# Reading a nanobody's interface with an ApeI dehydratase-like protein

The starting design is a 122-residue nanobody that rests its CDR2 and CDR3 loops against the strands and neighbouring loops of a bacterial ApeI dehydratase-like domain-containing protein. All structures and effects on binding here are computed, and none is measured.

Target: MTKNEQEAWYSLTNIKRTSSNEIFADAIAYENSPWFSGHFPGEPILPGVAQLGMVFNVIKRVCGKNWKISGVKRVKFKRIIKPGDKIKIITNKKDDENSLHTFQVMVDSHIACSGILAVEKITDKNIG

Starting nanobody: QVQLQESGGGSVQAGGSLKLSCAASGRTFSRYYIGWFRQAPGQDREFVATIFRAGFTSYADSVKGRFTISRDNAKNTGYLQMNSLKPEDTAVYYCAAASPLIDDEPEDFDYWGQGTQVTVSS

Modelled complex:
Amino acid sequence: MTKNEQEAWYSLTNIKRTSSNEIFADAIAYENSPWFSGHFPGEPILPGVAQLGMVFNVIKRVCGKNWKISGVKRVKFKRIIKPGDKIKIITNKKDDENSLHTFQVMVDSHIACSGILAVEKITDKNIG
Amino acid sequence: QVQLQESGGGSVQAGGSLKLSCAASGRTFSRYYIGWFRQAPGQDREFVATIFRAGFTSYADSVKGRFTISRDNAKNTGYLQMNSLKPEDTAVYYCAAASPLIDDEPEDFDYWGQGTQVTVSS
């Protein structure tokens, strides 16, 4: 279920809840990831959509698998992330329904990406 | 609802060190992300450093390796250790707090201290 996504382009490790609202994870993107082959030969970068996917997977690993992305707000991409960079992902729940999460994607003690990720529960009708 | 008060500013020669403190009063300090910003005359307020609730840190390129942000939640106090000071570090330094943090921009911090002057002479 989640093996292919993680094996395909990144790993998440050291995932932990540091408070009722806050989650940390370490990540590293594989050099062989399909995301890098299309972006850019000789100068690979981690695309923004991949970064948002990593953030979402951190949330799912702690909050459960019954969520989907419903939107993003105030997303900034401030630094390029390259293969082999040591990535820290921090998420904070803004509400009791677990529907809004602030996030920072950090490399080398800098915020490389930040924003708000909106998620919503998957209903039983969507199980197919 | 947190009130912040900076201290530890002053004058120092280039190459010297200062340690700033940010004392918090009001509700629980440990809930907040703590940031330091600075403003030189005629310039916009500039990000310096942020410390997350769990102690992870982020720094501006201009101070990385010279400044260290820290916090002591038991004392409701944040700190900025400033080493190898340069004349371009001269500014009013502000402590700020956010809960939650979005980014390290001034508009993302909700509470601010009054500032403390740091002056670095050649």

Numbering runs sequentially along each chain, without an antibody scheme. In CDR2, F52 and F56 cover a largely hydrophobic target patch around F24, I90 and M106. In CDR3, L101 and I102 make backbone hydrogen bonds with target T102 and Q104, while acidic side chains meet target R74, K76 and K78.

Each round makes substitutions in the parent, the best nanobody so far, and is judged against it.

## CDR2 and its neighbours

Q: What is the net effect on binding of F52Y, Y59R and P100K?

A: A predicted net loss, so the parent stays. Y52 still touches target Q104 and M106 but leaves I90. K100 trades proline's packing against target N92, K94 and T102 for one hydrogen bond to the K94 backbone. R59 adds hydrogen bonds to target D108 and S109, which apparently cannot make up for the lost packing.

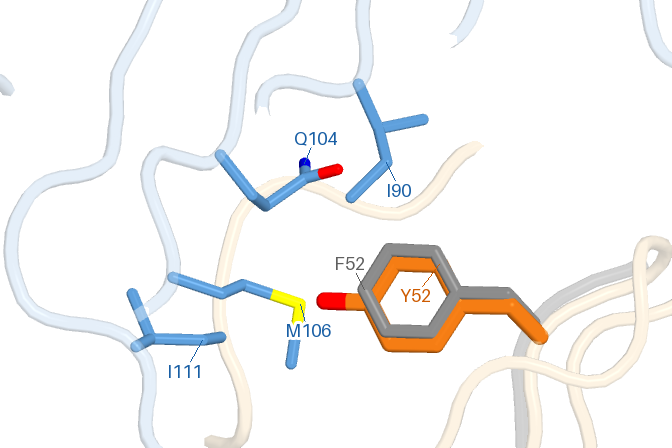
F52Y beside target I90, Q104 and M106, with the old side chain gray, the new one orange and target residues blue. Dashes in these pictures mark polar contacts in a single prediction; the text goes by what most predictions agree on, which may be fewer bonds.

Q: Is the R53S, F56I, S58P variant an improvement?

A: No, it is predicted to be on par, and the parent stays. S53 gives up arginine's hydrogen bond to target N92 but touches T18 and bonds to E22 through its backbone. I56 adds packing on target I90 and M106, while P58 only grazes the surface. Binder Y59's backbone pairing with target S109 and both salt bridges to target K76 disappear, perhaps cancelling the gains.

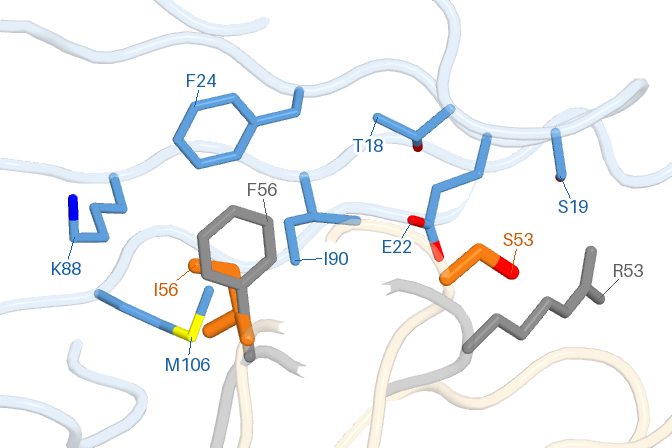
F56I and R53S near target T18, E22, F24, I90 and M106.

Q: What do R53A, F56V and L101F do to affinity?

A: They raise predicted affinity, and this becomes the parent. A53 and V56 make the same contacts that serine and isoleucine did, this time without those losses. F101 packs against target Q104 and I111, though its backbone bond to Q104 goes. Smaller CDR2 side chains may seat the loop better, but no single substitution can take the credit.

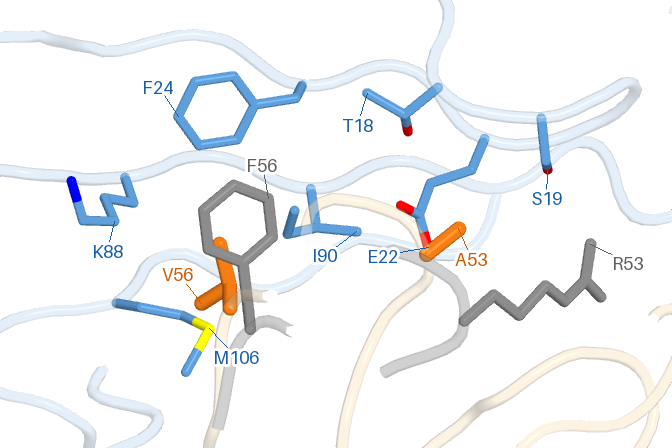
F56V and R53A near target T18, E22, F24, I90 and M106.

## The two loops together

Q: Do Y59S and D103E weaken binding?

A: Yes, sharply in the prediction, which finds no dependable pose. In the parent, Y59 makes backbone bonds to target S109 and H110, and D103 engages target K76, K78 and S114. Glutamate keeps the charge but may overshoot that network; losing the tyrosine could also be responsible.

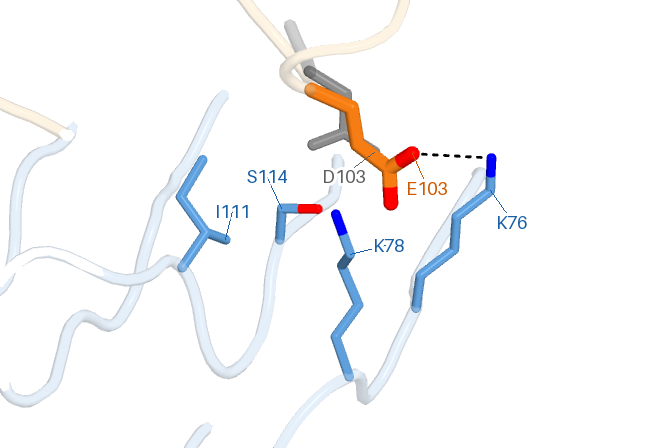
D103E near target K76, K78 and S114.

Q: Y33A, A54G and I102V: keep or toss?

A: Keep; predicted binding improves, giving a new parent. A33 abandons tyrosine's hydrogen bonds to target E22 and N92. G54 loses packing on target T18 and F24 but retains its backbone bond to E22. V102 gains packing on target T102, and binder F101 gains a backbone bond to target Q104. Less bulk may let CDR3 settle closer.

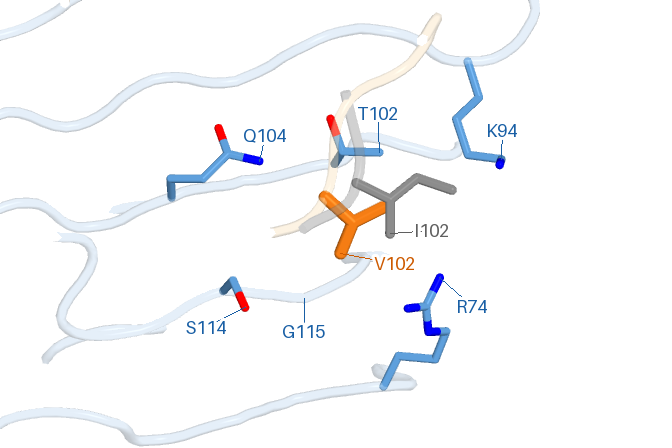
I102V near target R74, T102, Q104 and G115.

Q: Might A53I, G54F and Y59R make this a weaker binder?

A: Yes, much weaker by prediction, with no reliable placement. The parent's small A53 and G54 lie beside target E22, where a branched chain and a ring may not fit. Y59R was also part of an earlier loss, so the cause stays ambiguous.

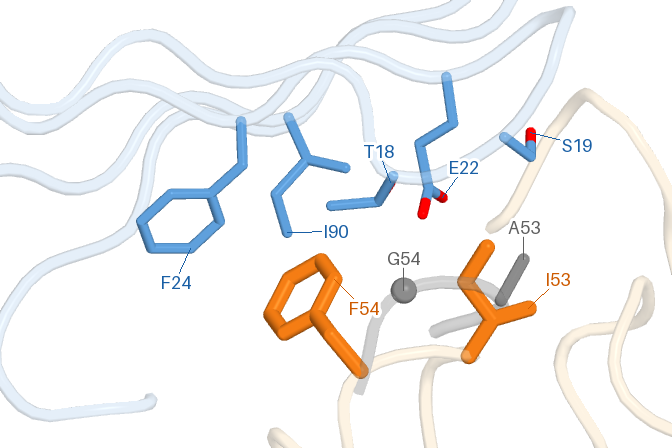
G54F and A53I near target T18, S19, E22 and F24.

Q: What is the net effect of F101L and D104E?

A: A predicted net gain, and both are carried into the parent. The restored leucine keeps the backbone bonds to target T102 and Q104 without the ring's packing. E104 rests against target I111, which the shorter aspartate only brushed. Binder R31 also gains a hydrogen bond to target S20, and V56 regains contact with target K88. These modest shifts do not reveal which substitution matters.

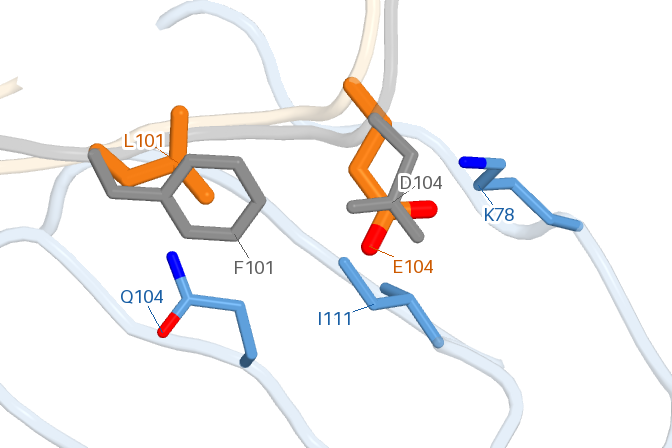
F101L and D104E near target K78, Q104 and I111.

Q: Are L101Y and D103Y an improvement?

A: No, a large predicted step backward, with the pose left uncertain. Y103 cannot form aspartate's salt bridges with target K76 and K78. Because position 101 has already accommodated a ring, the lost charge is the likelier cause, though tyrosine's hydroxyl at 101 may contribute.

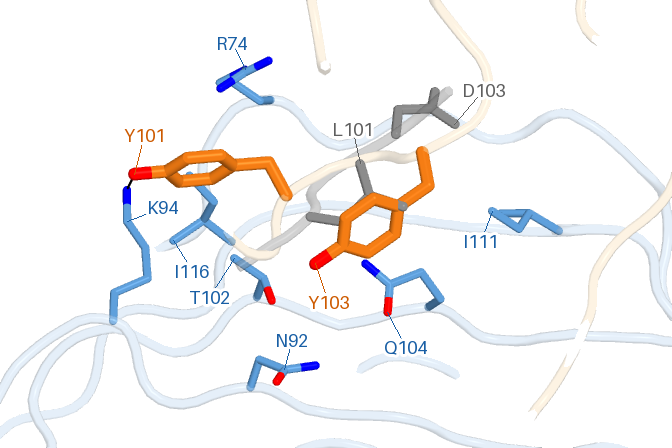
D103Y and L101Y with target R74, T102, Q104 and I111.

## Around the hydrophobic patch

Q: What do S30K, F52W and S58Q do to affinity?

A: They lower predicted affinity greatly. K30, like serine, hardly reaches target S19. W52 extends phenylalanine's contacts to target E22 and I111 and hydrogen-bonds to Q104, and Q58 packs on target I111. Yet binder Y59 loses its backbone bonds to target S109 and H110, suggesting that the added bulk displaces the end of CDR2.

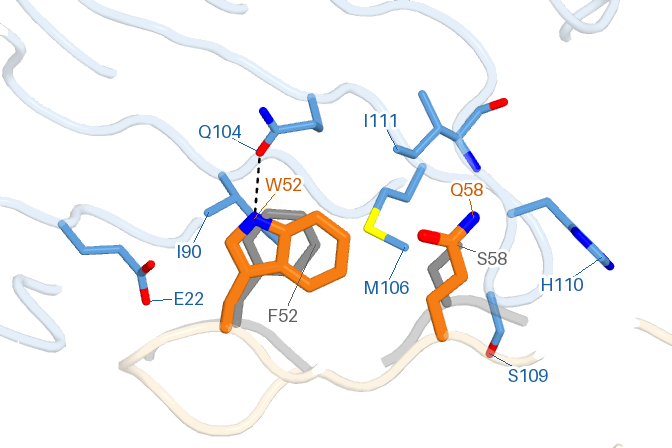
F52W and S58Q near target I90, Q104, M106 and I111.

Q: Do A53L, V56E and L101F weaken binding?

A: Yes, the predicted drop is steep, and no pose is convincing. V56 had packed against target F24, K88, I90 and M106, a mostly oily surface where a carboxylate is probably costly despite the lysine. L53 may crowd target E22. F101 appeared in earlier parents, making it the weakest suspect.

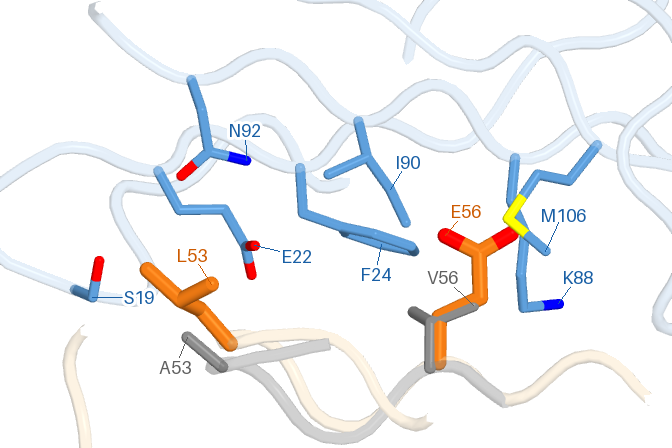
V56E and A53L near target E22, F24, I90 and M106, with the variant laid onto the parent's pose.

## The CDR2 turn and CDR3

Q: A53F, G54R and P100Y: keep or toss?

A: Toss; predicted binding is far worse, and the nanobody has no clear placement. Two large side chains enter the turn whose backbone bonds to target E22. Y100 replaces a rigid proline fitted against target N92, K94 and T102. Either site could be overcrowded.

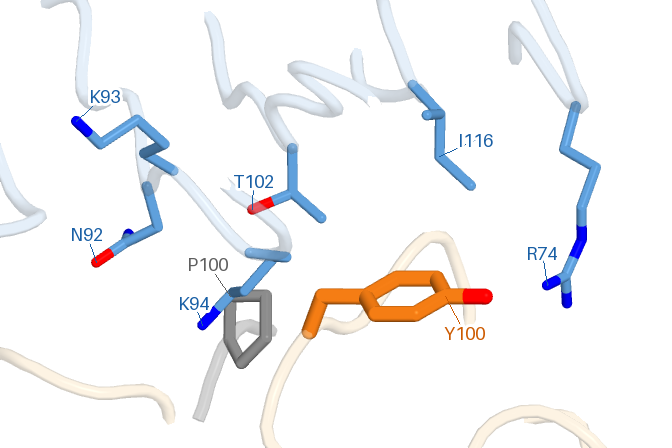
P100Y near target N92, K94 and T102.

Q: Would F52R, P100E and D108Q make this a weaker binder?

A: Yes, far weaker in the model, with no trustworthy pose. Charges replace the F52 ring on target I90 and M106 and the proline beside target K94. Neutralizing binder D108 also rules out its salt bridge with target R74. Any of these could matter.

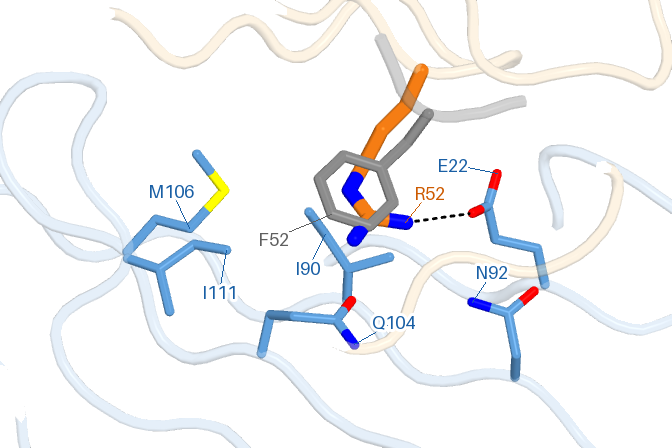
F52R near target I90, Q104 and M106.

Q: What is the net effect of L101A, V102Q and D108Q?

A: A large predicted loss, leaving the pose unresolved. V102 had packed against target R74, T102, G115 and I116, a niche that may not suit polar glutamine. Alanine can still make backbone bonds, but may support the loop less well than leucine. Binder position 108 again loses its charge.

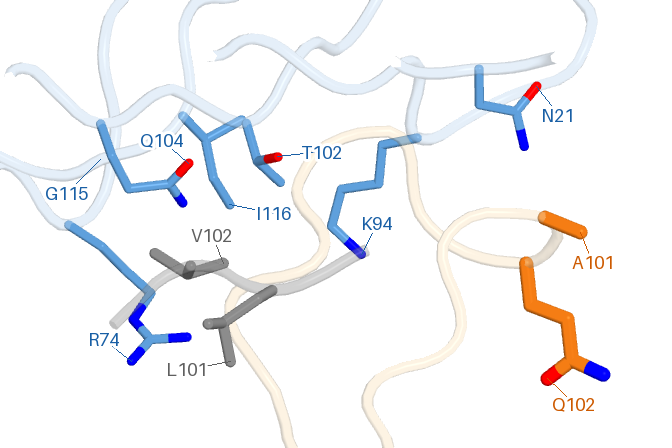
V102Q and L101A near target R74, T102, Q104 and I116, with the variant laid onto the parent's pose.

Q: Is the F52G, G54S, S99V variant an improvement?

A: No, it is predicted to be much worse, without a credible pose. Glycine removes the ring covering target I90, Q104 and M106, so trimming plausibly goes too far here. S54 adds a side chain beside target E22, while S99 had no persistent contact to lose.

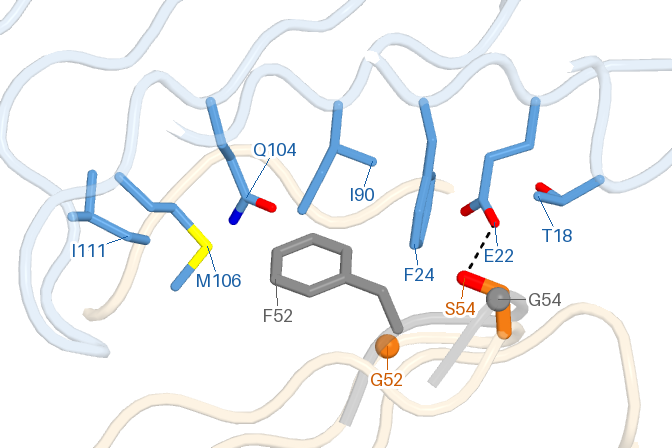
F52G and G54S near target E22, I90, Q104 and M106.

Q: What do A53H and G54R do to affinity?

A: They cut predicted affinity sharply. Where the parent's backbone bonded to target E22, H53 now offers a side-chain hydrogen bond and R54 a salt bridge, plus packing on target F24. Binder R31 and K64 lose contacts with target S20 and H110, respectively. The attractive new contacts hardly explain the drop, though larger residues may shift the turn.

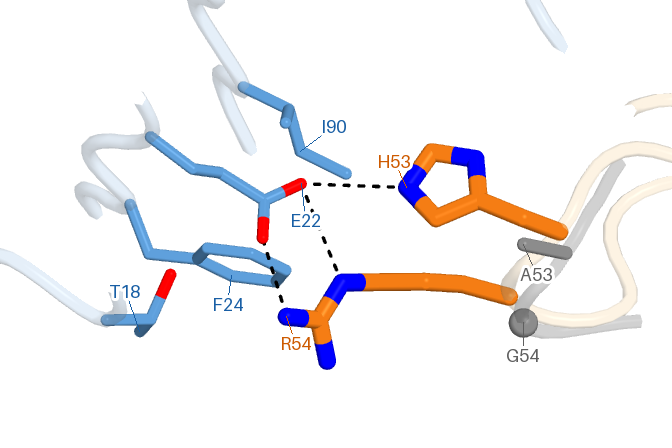
G54R and A53H near target E22 and F24, with the parent laid onto the variant's pose.

Q: Do A53H, T57Y and L101Q weaken binding?

A: Yes, by a wide predicted margin, with no settled pose. Histidine again enlarges the turn beside target E22. T57 only skimmed target M106 and S109, so tyrosine's role is unclear. Q101 puts a polar side chain on a residue whose backbone bonded to target T102 and Q104.

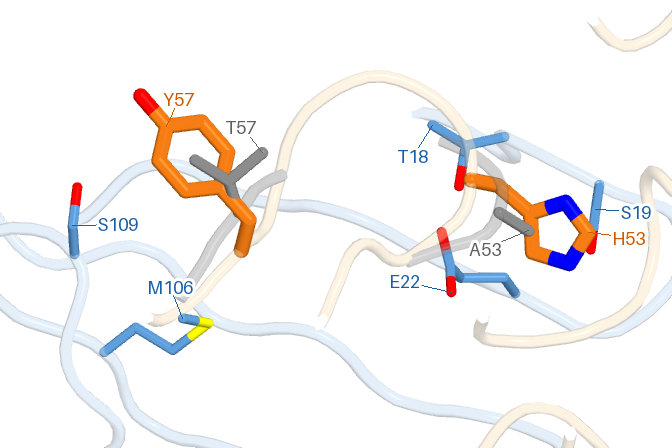
A53H and T57Y near target E22, M106 and S109, with the variant laid onto the parent's pose.

## What this target wants

The best design is the parent made in round seven, carrying Y33A, R53A, A54G, F56V, I102V and D104E. It has a confidently modelled interface and is predicted to bind far better than the start.

Final nanobody: QVQLQESGGGSVQAGGSLKLSCAASGRTFSRYAIGWFRQAPGQDREFVATIFAGGVTSYADSVKGRFTISRDNAKNTGYLQMNSLKPEDTAVYYCAAASPLVDEEPEDFDYWGQGTQVTVSS

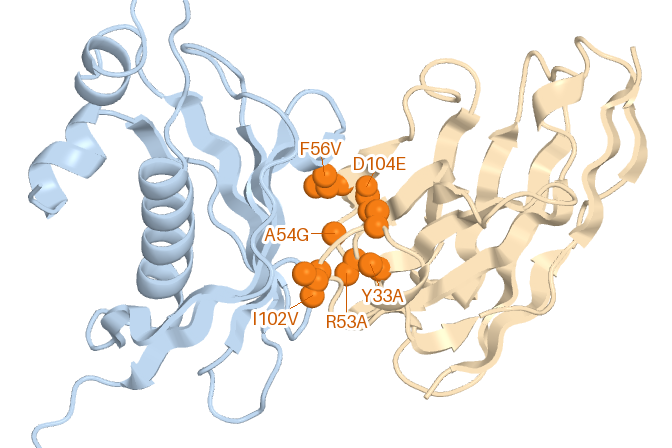
The final complex, with the target pale blue, the nanobody pale orange and side chains that differ from the start as orange spheres.

In CDR2, the predictions favor phenylalanine at 52 and a compact hydrophobic residue at 56 over the target's I90 and M106 patch. They favor alanine and glycine at 53 and 54, with the backbone bonding to target E22. The best design also preserves Y59's backbone bonds to target S109 and H110, and framework salt bridges from D61 to target R79 and K64 to target D108.

In CDR3, they favor proline at 100 and hydrophobic residues at 101 and 102, whose backbone bonds to target T102 and Q104. Binder D103 and D108 supply negative charge for target K76, K78 and R74, while E104 lies against target I111.

The predictions discourage bulk in the CDR2 turn, charge on the hydrophobic patch, replacing F52 or P100, and removing the CDR3 salt bridges. Since substitutions always came in groups, each preference is an inference, but a close fit that preserves backbone hydrogen bonds generally fares better than extra side-chain contacts.